# Nanobody variants against a head-to-tail stopper

The target was the head-to-tail stopper from Actinomycetaceae.

Target sequence: MMDDWRVPVTRIRTADAGVDQYGEPIPGAEAQETLPAGMFAPGASSEPVTPGAAPVITSPTVYWPGQWPDVIASDVLLIAGVRYQVEGDPARWPMGLVATLRAVTEASQ

Starting nanobody, numbered sequentially rather than by an antibody scheme: QLQLVESGGGLVQAGGSMRLSCAASRNIATLYMGWHRQAPGKQRELVAKIILGYIYYADSVKGRFTISRDNTKNTVYLQMNSLKVEDTAVYYCAAFDLAEFRQYWGQGTQVTVSS

Co-folded model of the target and the binder:
């Protein structure tokens, strides 16, 4: 039953192609890999506790219970047609892996 | 606590349409929502789910069923078109609250498709 709530996740990783003769980065190829399906939690906002305070906003996250797929801070995850930049190193908990995400504002391109 | 109440089921002729509703007792904006069904003598199966911007349909219903939600009414819908006799089942609304790590079920509504 819990597996019914997982969504497909694709990892997009840009290879490090090094630098050219002038020290400028060479664009690396994008590589896609299917990761295990994960539990995707959206960012949420709530009414501020203090009047006049900004709403509390939590970042989107994906959680893999009992699994630790290879995800690093430079990766982009494709979930439900939207690209998400991995924010910082994913948290490696005893119960699984949690990646904090930020939606790429240029996902429509 | 979350309570889910399905409505809209009944008898319909093959080729007909029916819309199921699932009213939730609290805000559903952060919940995962879905529909399952169980035909007599069969295991309960996932029909459709809506996880924020992600929508999934079982192959047997793709193109005929549409899941949607209205957060202002705390309600999830299943529009069923081009109904077939094999769609006959009890349909269950389901919700998952990731913050609680807890799944909730409705009591089910019978859909019967006659030839």
């Amino acid at each position: 039953m819990m597996d019914d709530w997982r969504v497909p996740v694709t990892r997009i990783r840009t290879a490090d192609a090094g630098v050219d003769q002038y020290g400028e980065p060479i664009p690396g190829a994008e590589a896609q890999e299917t990761l295990p399906a994960g539990m995707f939690a959206p960012g949420a906002s709530s009414e501020p506790v203090t009047p006049g305070a900004a709403p509390v906003i939590t970042s989107p996250t994906v959680y893999w219970p009992g699994q630790w797929p290879d995800v690093i801070a430079s990766d982009v995850l494709l979930i439900a047609g939207v690209r998400y930049q991995v924010e910082g190193d994913p948290a490696r908990w005893p119960m699984g892996l949690v990646a904090t995400l930020r939606a790429v504002t240029e996902a429509s391109q | 606590q979350l309570q889910l109440v399905e409505s809209g089921g009944g008898l319909v002729q093959a080729g007909g349409s029916m819309r199921l509703s699932c009213a939730a007792s609290r805000n559903i904006a952060t919940l995962y929502m879905g529909w399952h069904r169980q035909a007599p003598g069969k295991q309960r199966e996932l029909v459709a789910k809506i996880i924020l911007g992600y929508i999934y349909y079982a192959d047997s219903v793709k193109g005929r069923f549409t899941i949607s939600r209205d957060n202002t009414k705390n309600t999830v819908y299943l529009q069923m078109n081009s109904l077939k006799v094999e769609d006959t089942a009890v349909y269950y609304c389901a919700a998952f609250d990731l913050a609680e790590f807890r799944q909730y079920w409705g009591q089910g509504t019978q859909v019967t498709v006659s030839s």

None of these binders was made or assayed, so all structures and binding effects are predictions.

## The CDRs along target W5, V7 and F40

Round 1 made the replacements Y32D, I51T and F96R in the binder, and computed binding went down. Y32 in CDR1, I51 in CDR2 and F96 in CDR3 had all packed against target W5. The variant could not be placed reliably, but surrounding a tryptophan with charged and polar groups plausibly removed hydrophobic packing.

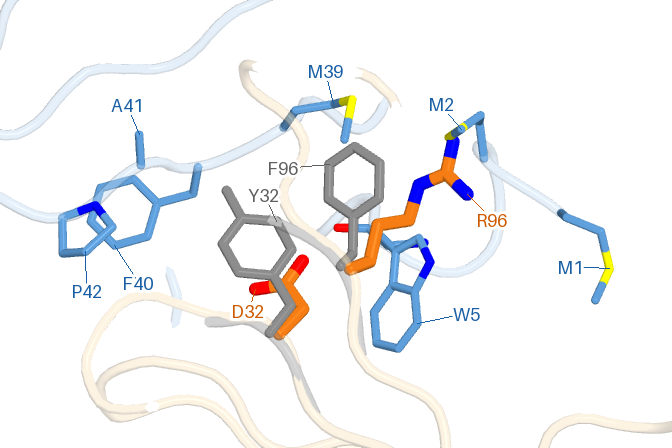
Y32D and F96R overlaid on the earlier pose near target W5, M39 and F40, with old side chains gray, new ones orange and target residues blue. These views use one predicted model apiece and draw its polar contacts as dashes; the text counts only contacts that most of the models share.

Round 2 tried Y32M, G34R and Y54F on the starting design, a set expected to hurt. No dependable complex emerged. Binder G34 had only grazed target W5 and may have lacked room for arginine, though the other replacements could also have been responsible.

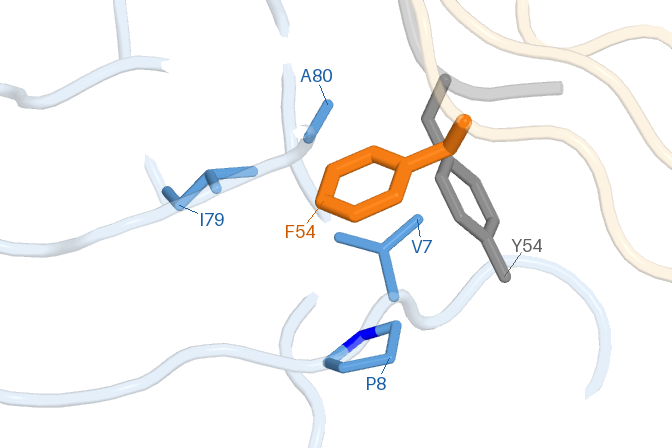
Y54F beside target V7, P8 and A80.

With Y32I, L52F and Q103V in round 3, computed binding fell, and the binder's position was uncertain. Binder Y32 and L52 had both touched target F40, while binder Q103 had hydrogen-bonded to target W5. Valine has no side-chain group able to make such a bond, which was one possible cost.

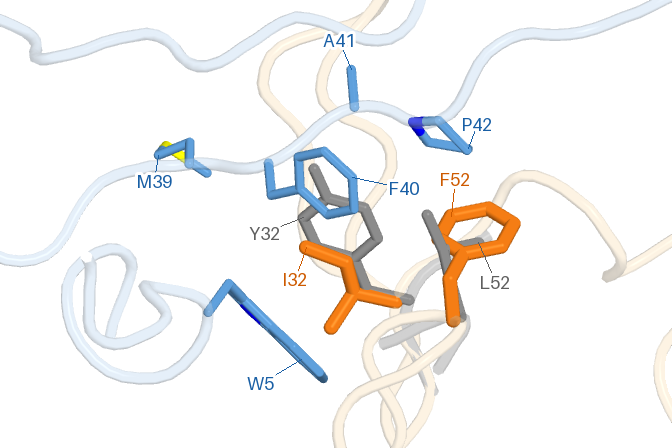
Y32I and L52F overlaid on the earlier pose near target W5, F40 and P42.

Round 4 tested Y54D alone, and computed binding dropped. The binder's tyrosine had rested on target V7, P8 and A80. Although the new contacts were unresolved, a short, charged aspartate seemed a poor match for this nonpolar patch.

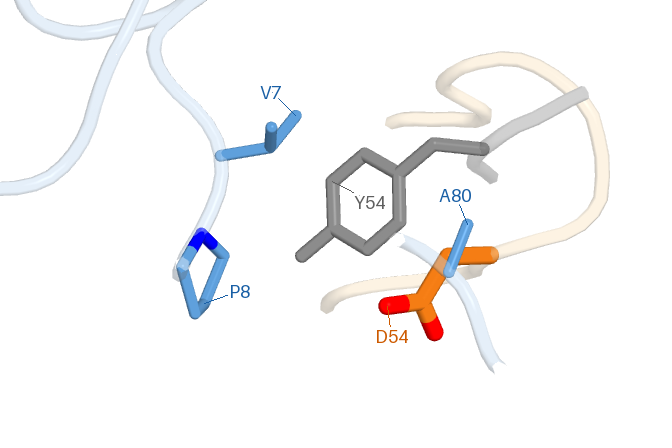
Y54D next to target V7, P8 and A80.

The round 5 combination, A94Y, L98M and Q103F, was expected to hurt. Binder A94 and Q103 had adjoined target W5, and binder L98 had lain on target M39 and A41. Two added rings may have crowded the tryptophan, but there was no trustworthy structure to show it.

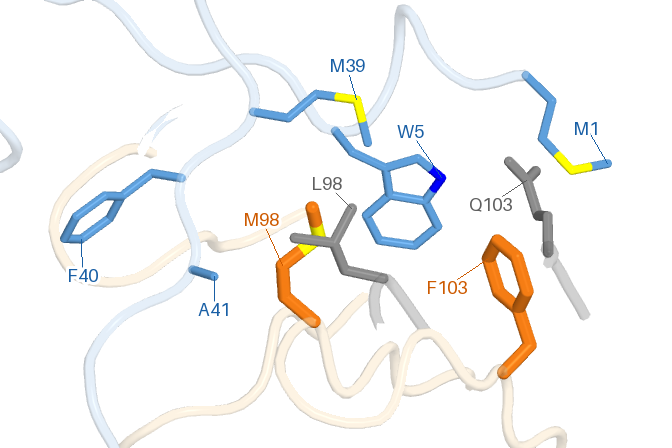
L98M and Q103F near target W5, M39 and A41.

Round 6 made A94S alone, and computed binding stayed about level. Serine packed against target W5 as alanine had, suggesting that either small side chain fit. Binder H36 and K49 also came into contact with that tryptophan, without evident benefit, and the replacement was not kept.

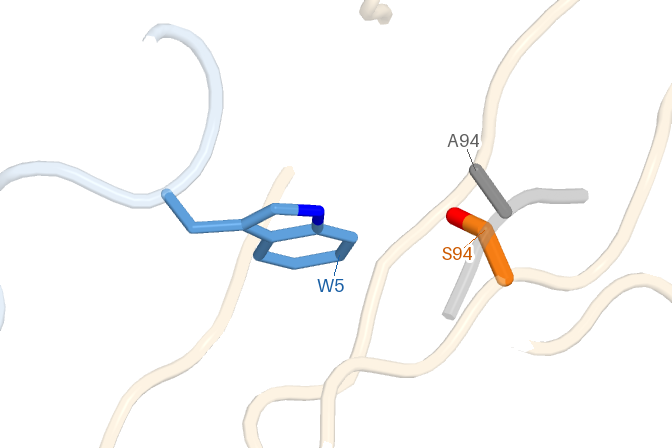
A94S beside target W5.

In round 7, K49N, Y54F and L98W lowered computed binding. Binder K49 had hydrogen-bonded to the backbone of target D4 and R6. The shorter asparagine perhaps could not reach that far, although the variant's placement was too uncertain to tell. The starting sequence remained the best design so far.

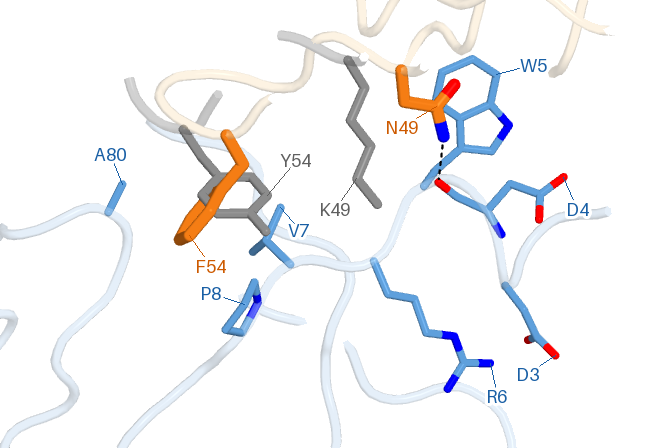
Y54F and K49N near target D4, R6, V7 and P8.

## CDR3 and its neighbors around target M2, M39 and P42

Round 8 combined Y32A, A94S and F101W, and computed binding went up sharply. Binder F101 had touched target M2 and M39; the larger tryptophan kept both and extended to target Y63 and P65. Binder A32 still met target W5 but gave up the tyrosine's packing and backbone hydrogen bond with target F40. Nearby, binder T30 gained contact with target A44.

Since A94S alone had changed little, the gain probably came from the wider aromatic reach, the smaller residue at 32, or both. All three replacements were carried forward.

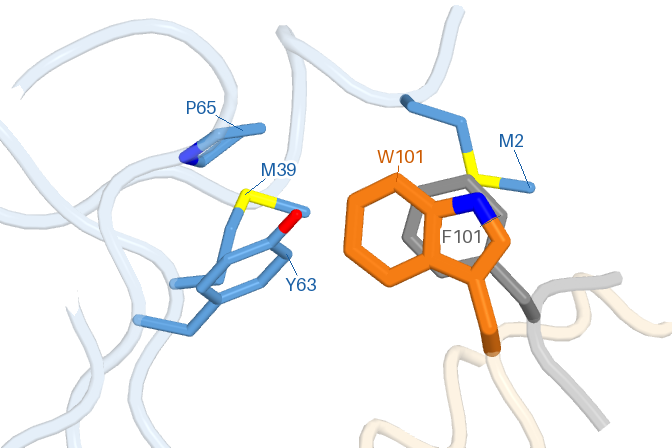
F101W among target M2, M39, Y63 and P65.

Round 9 applied A32F, L98F and Q103E to that design, and computed binding went down. Both new phenylalanines reached target P42. However, binder residue 98 lost target M39 and Y63, and binder E103 lost target M1 and M2 while keeping the hydrogen bond to W5. The new contacts apparently did not make up for those given away.

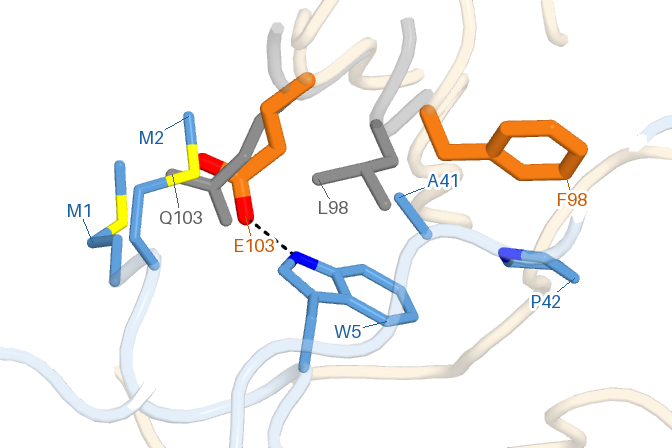
L98F and Q103E near target W5, A41 and P42, with the old binder overlaid on the new pose.

T30N, W101F and Q103K, in round 10, were expected to hurt badly. The variant had no reliable pose. Returning to phenylalanine may have cost the contacts with target Y63 and P65, but binder T30's contact with target A44 and binder Q103's bond to target W5 were also at stake.

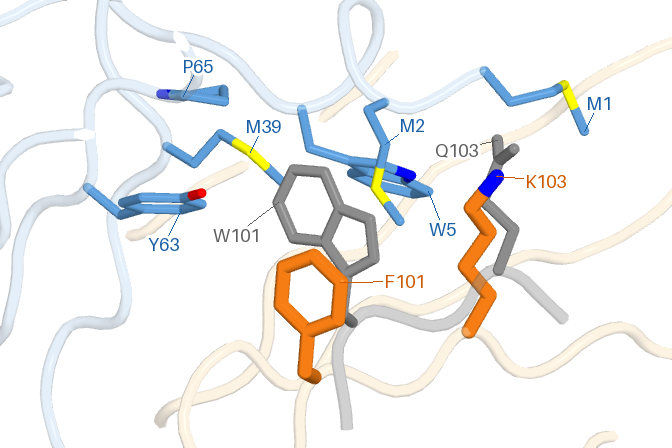
W101F and Q103K near target M2, W5, Y63 and P65.

Round 11 brought L52G, L98F and W101Y, and computed binding rose. Binder G52 only brushed target P42, where leucine had packed, while the neighboring I51 gained contact with target P42 and W5. Binder F98 lay across target M39, F40 and A41 but left Y63, which became the sole partner of binder Y101.

These mixed gains and losses did not clearly explain the result. The variant became the best design so far, with all three replacements kept.

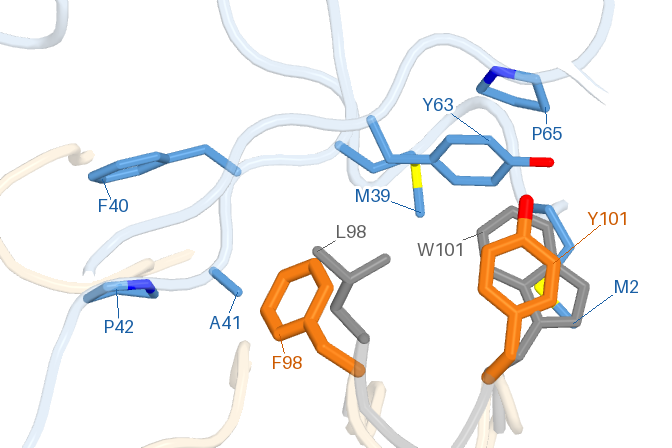
L98F and W101Y near target M39, F40, A41 and Y63.

## The binder surface around target W5

Round 12 introduced G34I, F96W and Y101A, and computed binding fell steeply. Binder I34 packed against target D4 and W5, and binder W96 kept the phenylalanine's partners. Alanine at 101, however, lost target Y63, and binder H36 and K49 no longer packed against target W5. Either the missing ring or added bulk around the target's tryptophan could have accounted for the drop.

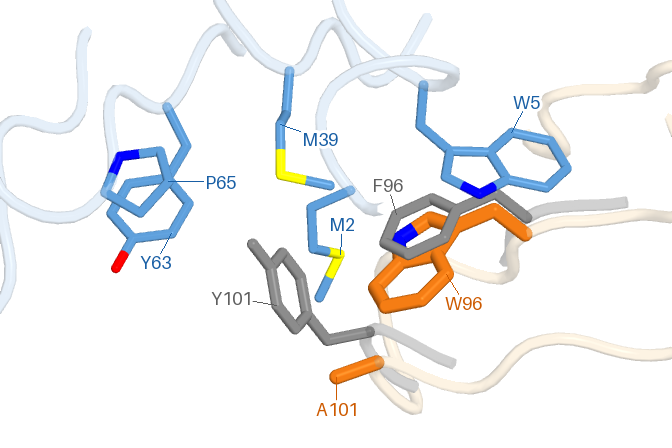
F96W and Y101A near target M2, W5, M39 and Y63.

The replacements in round 13, Y54T, S94Y and F96H, were expected to hurt greatly. Without a credible complex, only the old contacts offered clues. Threonine offered less surface to target V7, P8 and A80, while tyrosine added bulk and histidine added polarity beside target W5.

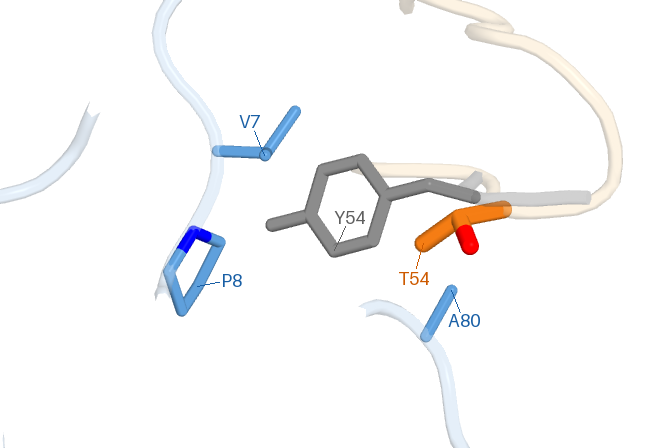
Y54T overlaid on the earlier pose beside target V7, P8 and A80.

In round 14, G52V, F96L and Q103W sent computed binding far down. Binder F96 and Q103 had both contacted target M2 and W5, so an aromatic face and a hydrogen-bonding amide were replaced together. That may have spoiled the fit, though the new arrangement could not be modelled with confidence.

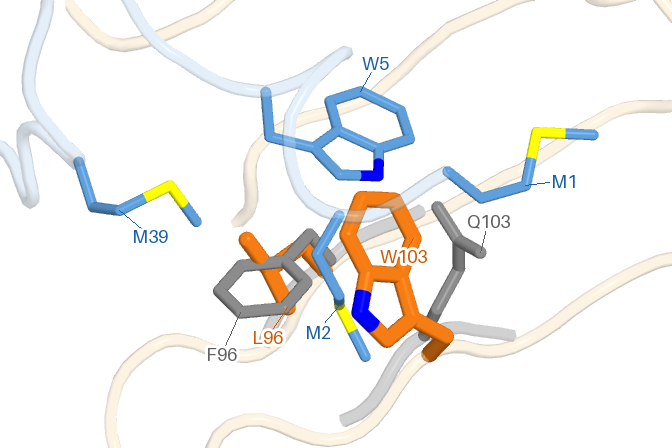
Q103W and F96L overlaid on the earlier pose near target M2, W5 and M39.

## The strands around target M39 and the backbone at D4 and R6

Round 15 made the single replacement F98L, and computed binding went up. The restored leucine gave up target F40, kept M39 and A41, and added T61 and Y63. Its branched shape seemed to suit these strands better than a flat ring, and it was carried forward.

This also suggested that round 11 had owed its gain to L52G, W101Y or both. A favorable combination can conceal an unfavorable member.

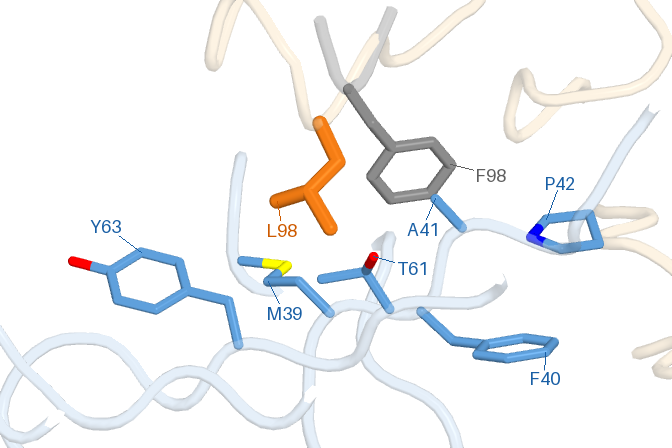
F98L among target M39, F40, A41, T61 and Y63.

A29G, K49T and F96L followed in round 16 and were expected to hurt. Binder residue 29 stayed at the fringe of the interface. Binder T49 still touched target W5 but lost the backbone hydrogen bonds to target D4 and R6, and binder L96 lost target M39. Shorter reach at either position was a plausible cause.

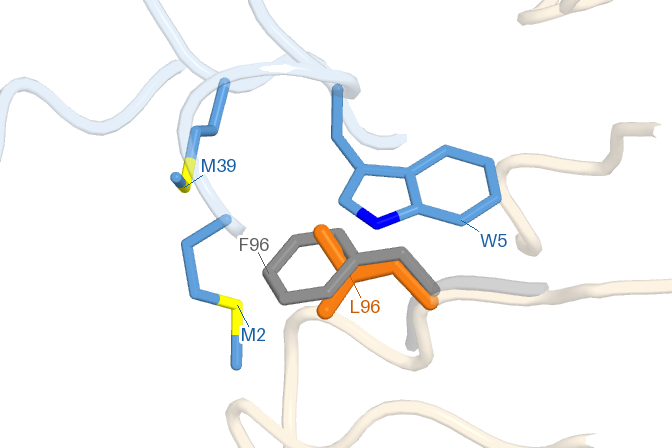
F96L beside target M2, W5 and M39.

Round 17 tested L98D alone, and computed binding declined. Aspartate retained only target A41, losing M39, T61 and Y63. A small, charged side chain probably could not cover this largely nonpolar surface and would be costly to bury.

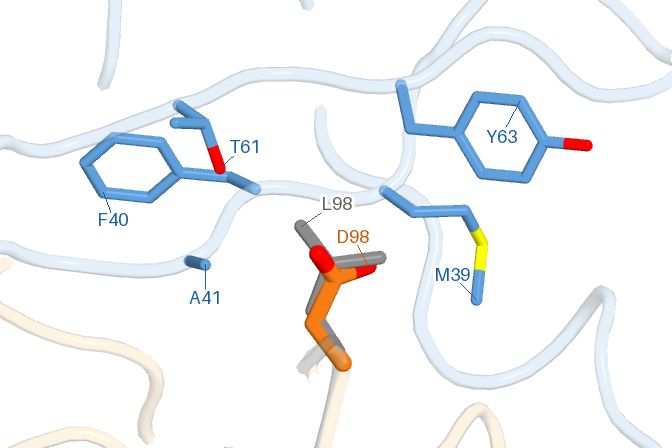
L98D near target M39, A41, T61 and Y63.

## The whole interface

The best design overall came from round 15. It differed from the start by Y32A, L52G, A94S and F101Y, with far higher computed binding and a confidently predicted interface.

Final sequence: QLQLVESGGGLVQAGGSMRLSCAASRNIATLAMGWHRQAPGKQRELVAKIIGGYIYYADSVKGRFTISRDNTKNTVYLQMNSLKVEDTAVYYCSAFDLAEYRQYWGQGTQVTVSS

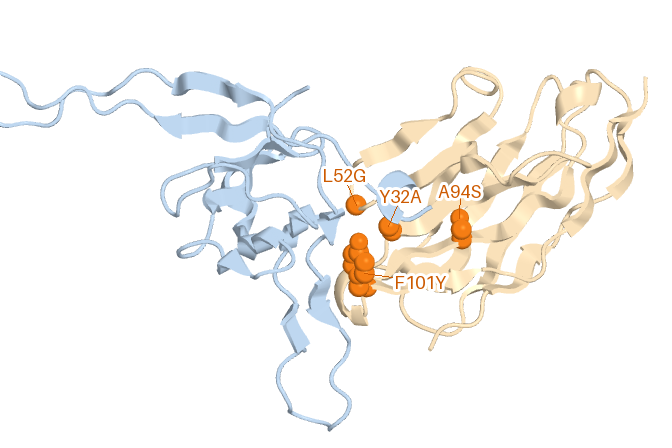
The final complex, with the target pale blue, the binder pale orange and side chains that differ from the start as orange spheres.

The predictions favored a binder that enclosed target W5, using aromatic F96, nonpolar I51, hydrogen-bonding Q103 and small residues at 32, 34 and 94. Alongside these, binder H36 bonded to target D4, and the long K49 reached the backbone of target D4 and R6. Support for these choices, as for glycine at binder position 52 and an aromatic residue at 101 reaching target Y63, came mostly from modelled contacts and combined replacements.

The clearest predicted preferences came from single replacements: tyrosine over aspartate at binder position 54, against target V7, P8 and A80, and leucine over phenylalanine or aspartate at 98, against target M39, A41, T61 and Y63. The predictions argued against negative charge on either patch and, less directly, against added bulk around target W5 or a shorter side chain at binder position 49.